The target is a bacterial DUF4160 domain-containing protein, or possibly one domain of it: MRLVKEIPHPHYLIQVHEYNGKYLLKITLDNYEQTFKIPVSDVVDLEQFTSRLSHEFWASCLKRFLTMREDYVQLINSQIP

The starting binder is a nanobody: QVQLQESGGGLVQPGGSLRLSCAASGLTSNIVAMGWFRQAPGKEREFVAMIMSDSDDTDYADSVKGRFTISRDNGKNTVYLQMDSLKPEDTAVYYCAAVQIKKTGGQPYLALPSWGQGTQVTVSS

The two are predicted to dock like this:
């Protein structure tokens, strides 16, 4: 697995890795990570592709992180004696 | 710390309208989204609507789409929930929530939500 790009963001750690014919777009916040596995053949130009990741895309990531936290909290609370 | 103050609840007839307000104060710079949840007696708290702090991006529960509108005051940490075409099913305590991303040792983390005290909305003939 090779790190090929980092994308600046005020809140997320955003990295693109290359592995086994795919780009792995990894978006990390807190204990949660979202990964998009994108065939290299679907990407003409990585710089152009990543420049299209819009404010709306990052807002969608936040919505998913909030759902992940909700599920995590429920899972942890099921352990309370 | 963030404090949230809700207002605007009340009793209204079916088909009526209410507008809820929520003002955030304190350390508001880390707020990335604000929204509304509701809890009817004997039920779990459910998501209603959310607005992103840095944009006009909004999201709504399916049950309120087309009837409720979330908005934000210009340059302020106050959000509004305009509730139109109210139904008895909308009866609940409505809570304002603020989503914060904070840092510990330079590392971002998703803080537990800040909650308001709640405001009662009752839709009854």
């Amino acid at each position: 697995m090779r790190l090929v790009k980092e994308i600046p963001h005020p809140h997320y750690l955003i990295q693109v890795h290359e592995y086994n014919g795919k780009y792995l777009l990894k978006i990390t916040l807190d204990n949660y990570e979202q990964t998009f596995k994108i065939p290299v053949s679907d990407v003409v130009d990585l710089e152009q592709f990543t420049s299209r990741l819009s404010h709306e895309f990052w807002a969608s990531c936040l919505k998913r992180f909030l759902t992940m936290r909700e599920d995590y909290v429920q899972l942890i609370n099921s352990q309370i004696p | 710390q963030v404090q949230l103050q809700e207002s605007g609840g009340g009793l209204v007839q079916p088909g009526g309208s209410l507008r809820l307000s929520c003002a955030a104060s304190g350390l508001t710079s880390n707020i990335v989204a604000m929204g509304w949840f509701r809890q009817a007696p004997g039920k779990e708290r459910e998501f209603v609507a959310m607005i992103m702090s840095d944009s006009d991006d909004t999201d709504y529960a399916d049950s309120v789409k087309g009837r409720f509108t979330i908005s934000r005051d210009n340059g302020k940490n106050t959000v509004y929930l305009q509730m139109d075409s109210l139904k008895p099913e909308d009866t609940a305590v409505y809570y304002c929530a603020a989503v914060q991303i904070k840092k510990t040792g330079g590392q971002p983390y998703l803080a537990l939500p800040s909650w308001g005290q709640g405001t009662q909305v009752t839709v009854s003939s």

The site centers on a helical stretch of the target, from H55 to R69, with H11, L29 and D30 alongside. The nanobody's CDR1 touches target H11 and L62, CDR2 lies along H55 through L66, and CDR3 covers H11, L29, D30, L66 and R69. Residues are numbered sequentially along each chain, with no antibody numbering scheme.

All structures and binding effects described here are computed, and none has been measured. Each variant mutates the best design so far and is compared with it.

The first variant is S55R/L110A. In CDR2, S55 rests against target H55. In CDR3, L110 sits among target L29, D30, L66 and R69, and its backbone hydrogen bonds to D30. The pair is predicted to be strongly deleterious, and the model finds no reliable placement for the nanobody. Alanine probably leaves a hydrophobic gap where leucine fitted, though the bulky arginine may contribute.

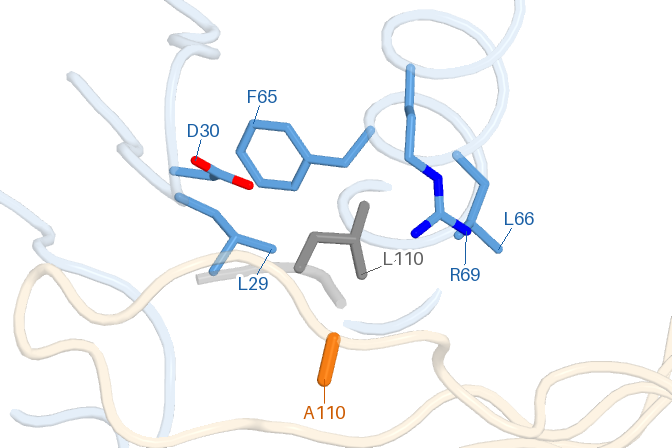
L110A laid onto the earlier design's pose, with the old side chain in gray, the new one in orange and target L29, D30, F65, L66 and R69 in blue. In every panel, a dashed line is a polar contact in that particular model; the text counts only contacts that most of the models share.

V99I changes a CDR3 valine that touches target L66. By the model, this variant is more likely to bind, and it becomes the best design so far. Isoleucine meets the same leucine, and its slightly longer reach plausibly makes for a closer fit.

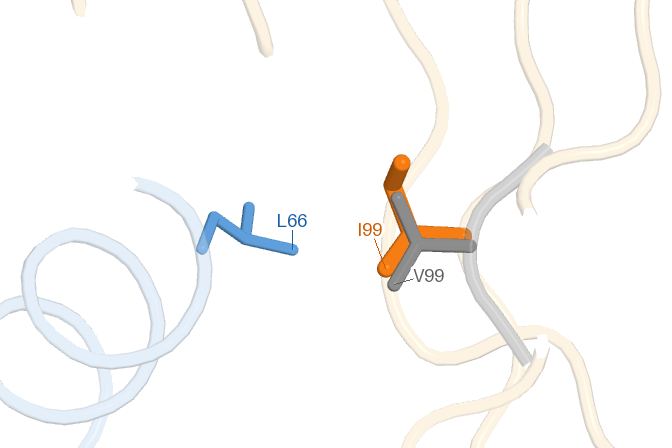
V99I beside target L66.

V32P/L110K alters the CDR1 valine next to target H11, along with the leucine that now contacts target L29, F65, L66 and R69. It is expected to hurt badly, and no dependable complex emerges. Lysine would put a charge in a largely nonpolar patch, and proline could distort CDR1. Either might account for the loss.

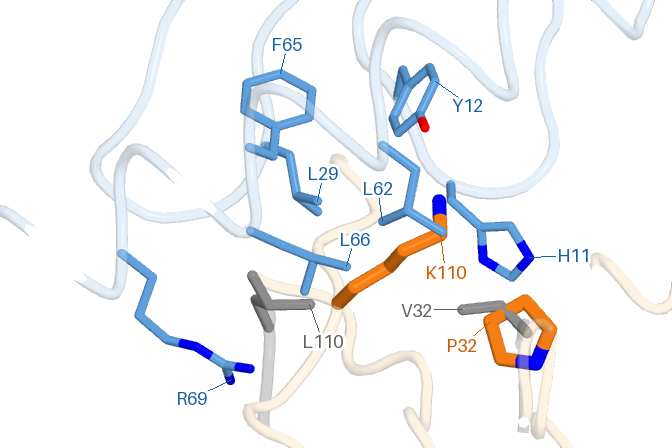
L110K and V32P laid onto the earlier pose, with target H11, Y12, L29, L62, F65, L66 and R69.

V32A on its own trims the valine beside target H11. The mutation is predicted to be deleterious. Alanine still touches H11, but contacts rearrange elsewhere: binder D54 gains a hydrogen bond to H11, while binder A111 and P113 let go of target R69. Valine's branched shape may help seat the nanobody.

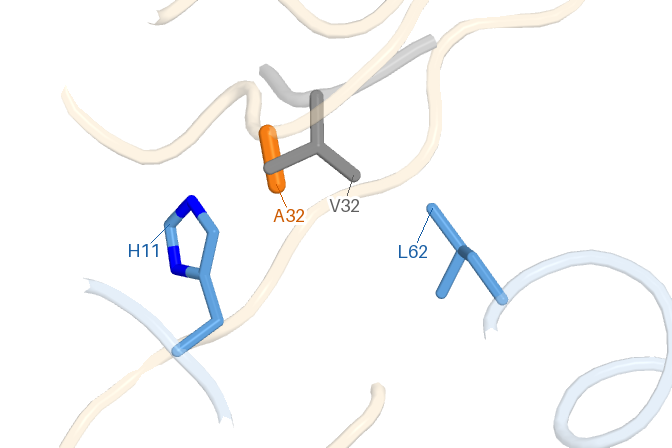
V32A with target H11 and L62.

D59S/L112I replaces a CDR2 aspartate lying against target K63 and a CDR3 leucine that only grazes target R69. The predicted effect is neutral, and neither mutation is kept. Both new residues make much the same contacts as the old ones, and a few lost CDR3 contacts carry no evident net cost.

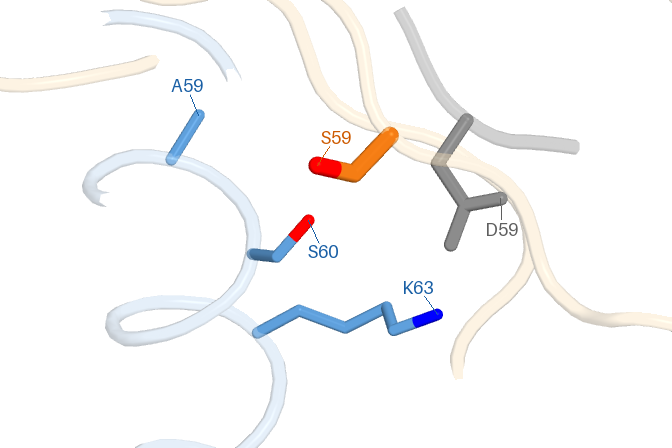
D59S near target A59, S60 and K63.

A111P/L112E changes two neighbors facing target R69. The backbone of A111 hydrogen bonds to that arginine, while L112 hardly reaches it. The pair is expected to help and is carried forward with V99I. P111 gives up the hydrogen bond, but E112 forms a salt bridge with R69. A polar partner may suit the arginine better than leucine does, and proline may stiffen the loop; their contributions cannot be separated.

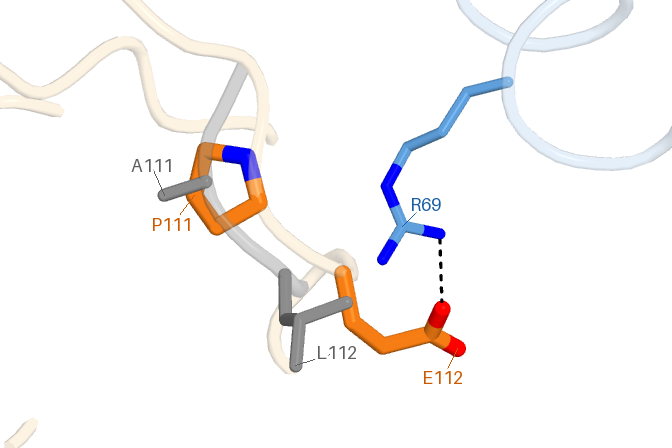
A111P and L112E beside target R69.

S55N/E112Q swaps the serine on target H55 and removes the charge from the glutamate paired with target R69. The model finds it about as likely to bind, so the design stays as it is. N55 only brushes H55, and Q112 lies against R69 without a salt bridge. Unless the two mutations offset each other, the charge at binder position 112 is dispensable.

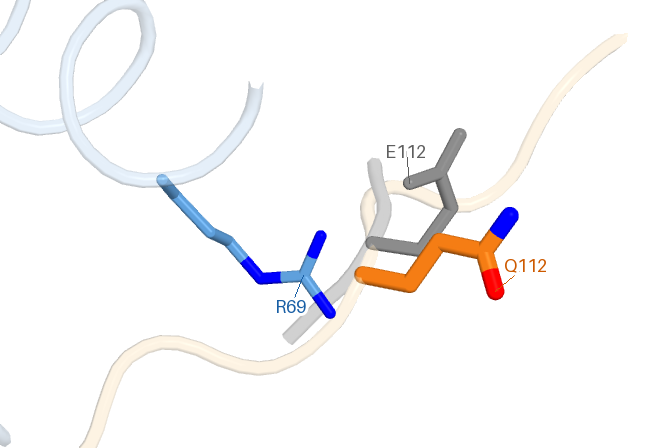
E112Q beside target R69.

Y109R replaces a CDR3 tyrosine that leans on target D30. It is predicted to be neutral and is set aside. Arginine keeps the contact and adds a salt bridge, and binder P108 gains a backbone hydrogen bond with D30. The cost of pulling water away from the charged groups may cancel what the new bonds offer.

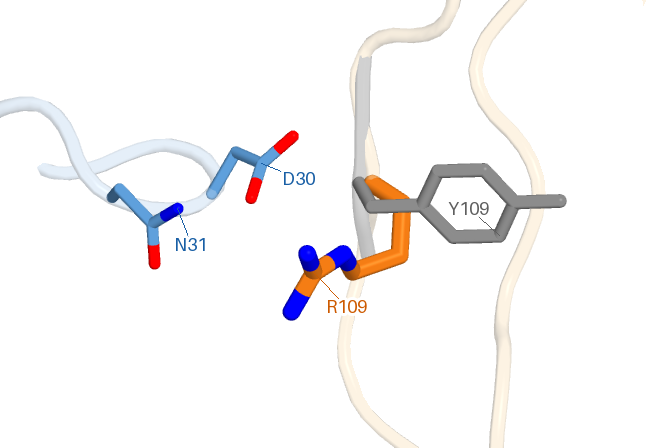
Y109R with target D30 and N31.

S55M puts a longer, nonpolar side chain in place of the serine touching target H55. It is expected to make little difference, and serine stays. Methionine also contacts just H55, which suggests that its extra length finds nothing more to hold.

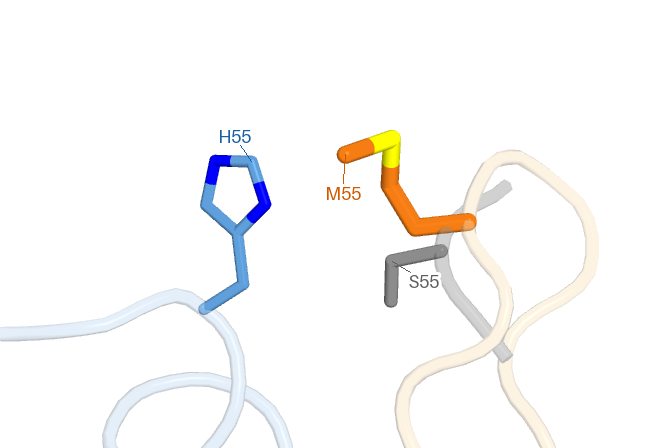
S55M next to target H55.

P113V changes a CDR3 proline that has only glancing contact with target L66. By the model, the variant is far less likely to bind, and its position on the target becomes uncertain. So faint a contact does not explain the loss. Proline restricts the backbone, and here it may hold CDR3 in the shape its neighbors need.

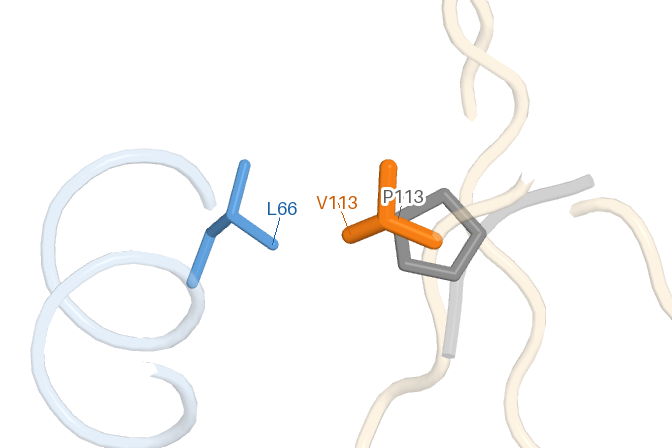
P113V laid onto the earlier pose, near target L66.

I99K/L110F changes two hydrophobic residues in CDR3: I99 touches target L62 and L66, and L110 nestles among target L29, F65, L66 and R69. The combination is predicted to be deleterious. K99 leaves the leucines for a salt bridge with target E70, F110 spreads onto target D30 and Y32, and the nanobody shifts. Lost packing at 99 or crowding at 110 could outweigh the added contacts.

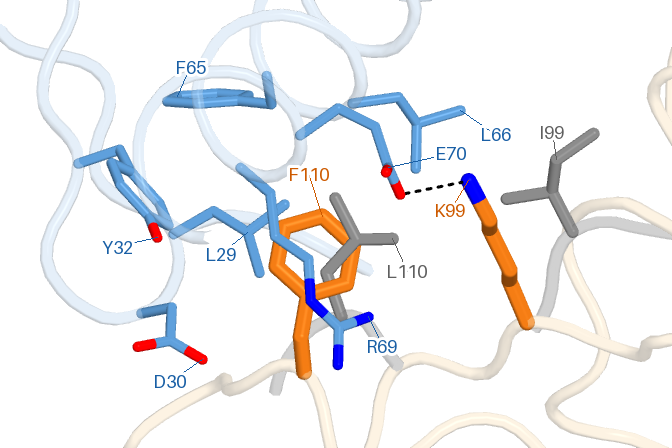
I99K and L110F among target L29, D30, Y32, F65, L66, R69 and E70.

M52L/I101P alters a CDR2 methionine on target A59 and L62 and a CDR3 isoleucine on target H11 and L29. This pair is expected to hurt. L52 keeps only A59, and P101 keeps only H11. Binder M50 and I99 also lose touch with target L62. Thinner coverage of the two target leucines is a likely cause, and new hydrogen bonds from binder K103 to the target backbone apparently do not make up for it.

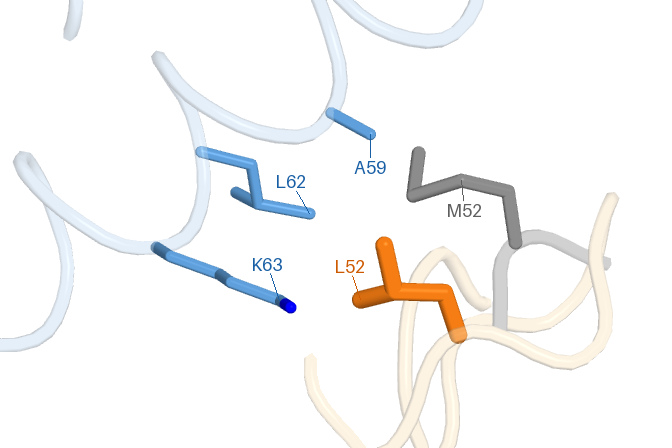
M52L with target A59, L62 and K63.

I99N puts a polar amide where isoleucine meets target L62 and L66. The prediction is neutral, and isoleucine is retained. Asparagine stays against L66 and hydrogen bonds to target R69, while binder V32 picks up L62. The new bond may compensate for reduced packing, so this position seems able to accept an uncharged polar residue of similar size.

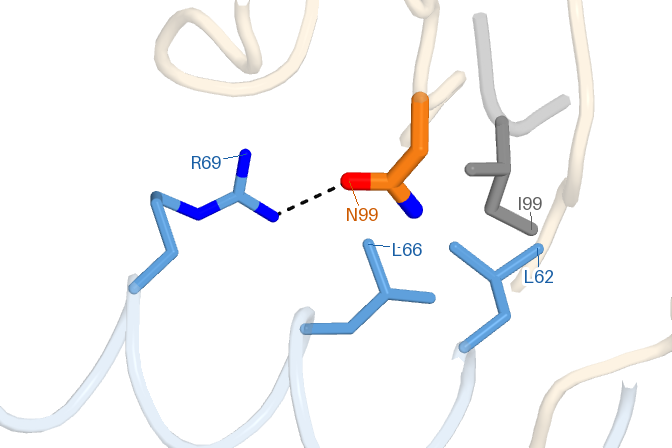
I99N with target L62, L66 and R69.

S55G removes the side chain that rests on target H55. Modelled binding is about as likely as before, and the mutation is not adopted. Glycine makes no lasting contact with the target. Together with the methionine and asparagine variants, this suggests that binder position 55 contributes little.

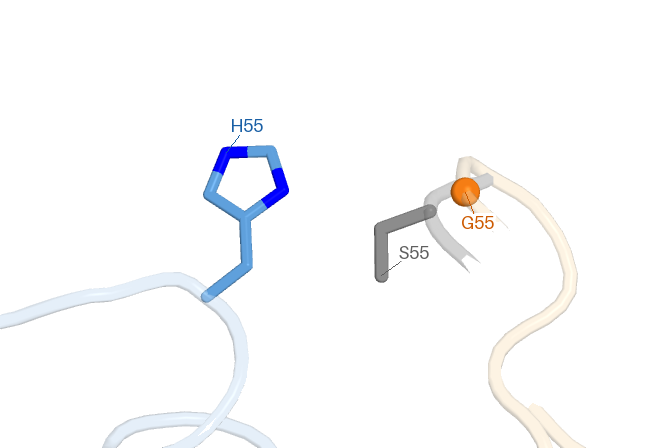
S55G near target H55.

D57V/K103R spans two loops. In CDR2, D57 touches target H55 and E56 and hydrogen bonds to the E56 backbone; in CDR3, K103 has no stable contact. The pair is predicted to be beneficial and joins the best design so far. V57 loses the hydrogen bond but still lies against both residues, and R103 hydrogen bonds to the backbone of target P10. Removing a negative charge beside E56 may relieve repulsion, and arginine may secure the edge of the site, but neither is tested alone.

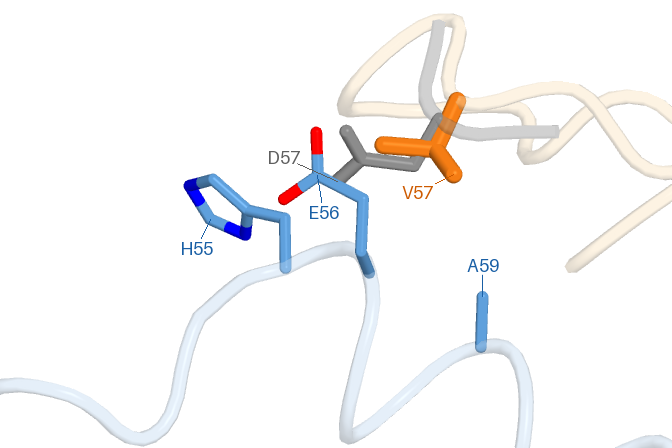
D57V with target H55, E56 and A59.

L110I moves the branch point of the side chain lodged among target L29, F65, L66 and R69. The model makes this variant less likely to bind. Isoleucine preserves the backbone hydrogen bonds to target D30 and R69 but loses L66, and binder I99 slips off target L62. Since the two side chains are alike in size and hydrophobicity, shape is the probable reason.

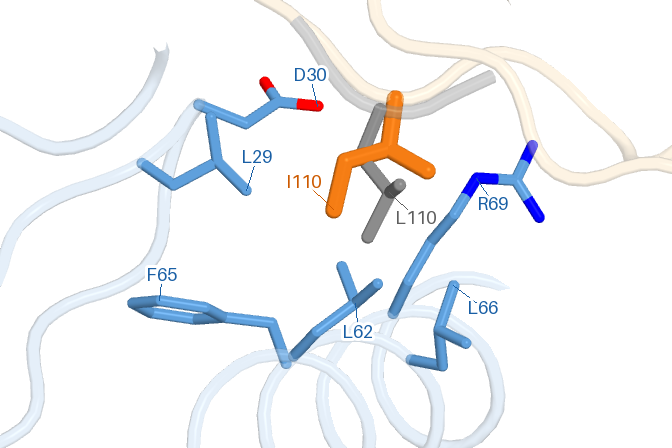
L110I among target L29, D30, L62, F65, L66 and R69.

T104I changes a CDR3 threonine with no persistent target contact. It is expected neither to help nor to hurt, and threonine remains. Isoleucine finds no partner either, which probably explains the indifference.

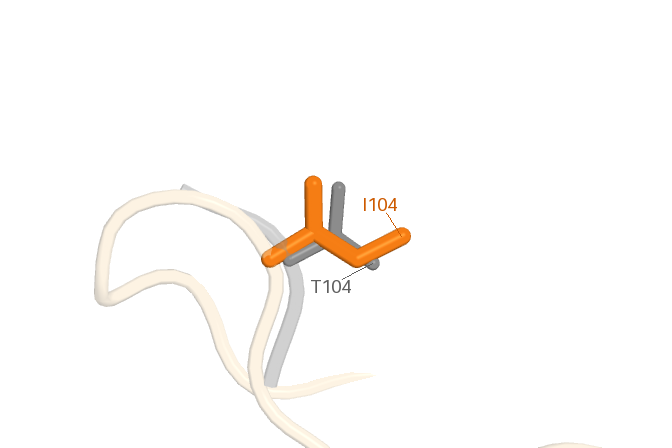
T104I, with no target residue close enough to be drawn.

The best design overall carries D57V/V99I/K103R/A111P/L112E. By the model, it is far more likely to bind than the starting nanobody, and its interface is predicted with confidence.

Its sequence is: QVQLQESGGGLVQPGGSLRLSCAASGLTSNIVAMGWFRQAPGKEREFVAMIMSDSDVTDYADSVKGRFTISRDNGKNTVYLQMDSLKPEDTAVYYCAAIQIKRTGGQPYLPEPSWGQGTQVTVSS

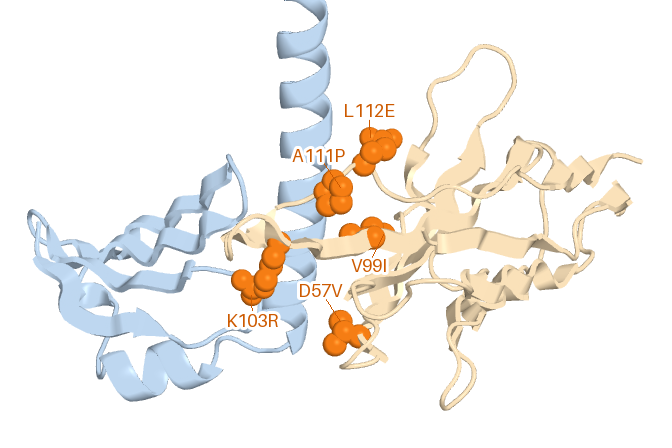
The final complex, with the target in pale blue, the binder in pale orange and the side chains that differ from the start as orange spheres.

For this target, the predictions favor closely fitted nonpolar side chains over L29, L62, F65 and L66. Binder position 110 is central, and leucine is preferred there even to isoleucine. Position 99 favors a medium-sized, uncharged residue: isoleucine improves on valine, and asparagine does about as well as isoleucine. Binder V32, M52 and I101 extend the coverage across target H11, L29, A59 and L62, and P113 is worth keeping despite its minimal contact.

Around that core, the favored design pairs binder D59 with target K63 and sets a polar residue at 112, following P111, against target R69. Neither salt bridge appears essential. It also combines an uncharged valine at 57, beside target E56, with an arginine at 103 that reaches the backbone of target P10. Binder positions 55, 104 and 109 leave room for variation.

The predictions argue against reshaping or charging binder position 110, shrinking V32, replacing P113 or uncovering the target's leucines. They also give little reason to add a salt bridge for its own sake, especially at the expense of hydrophobic fit.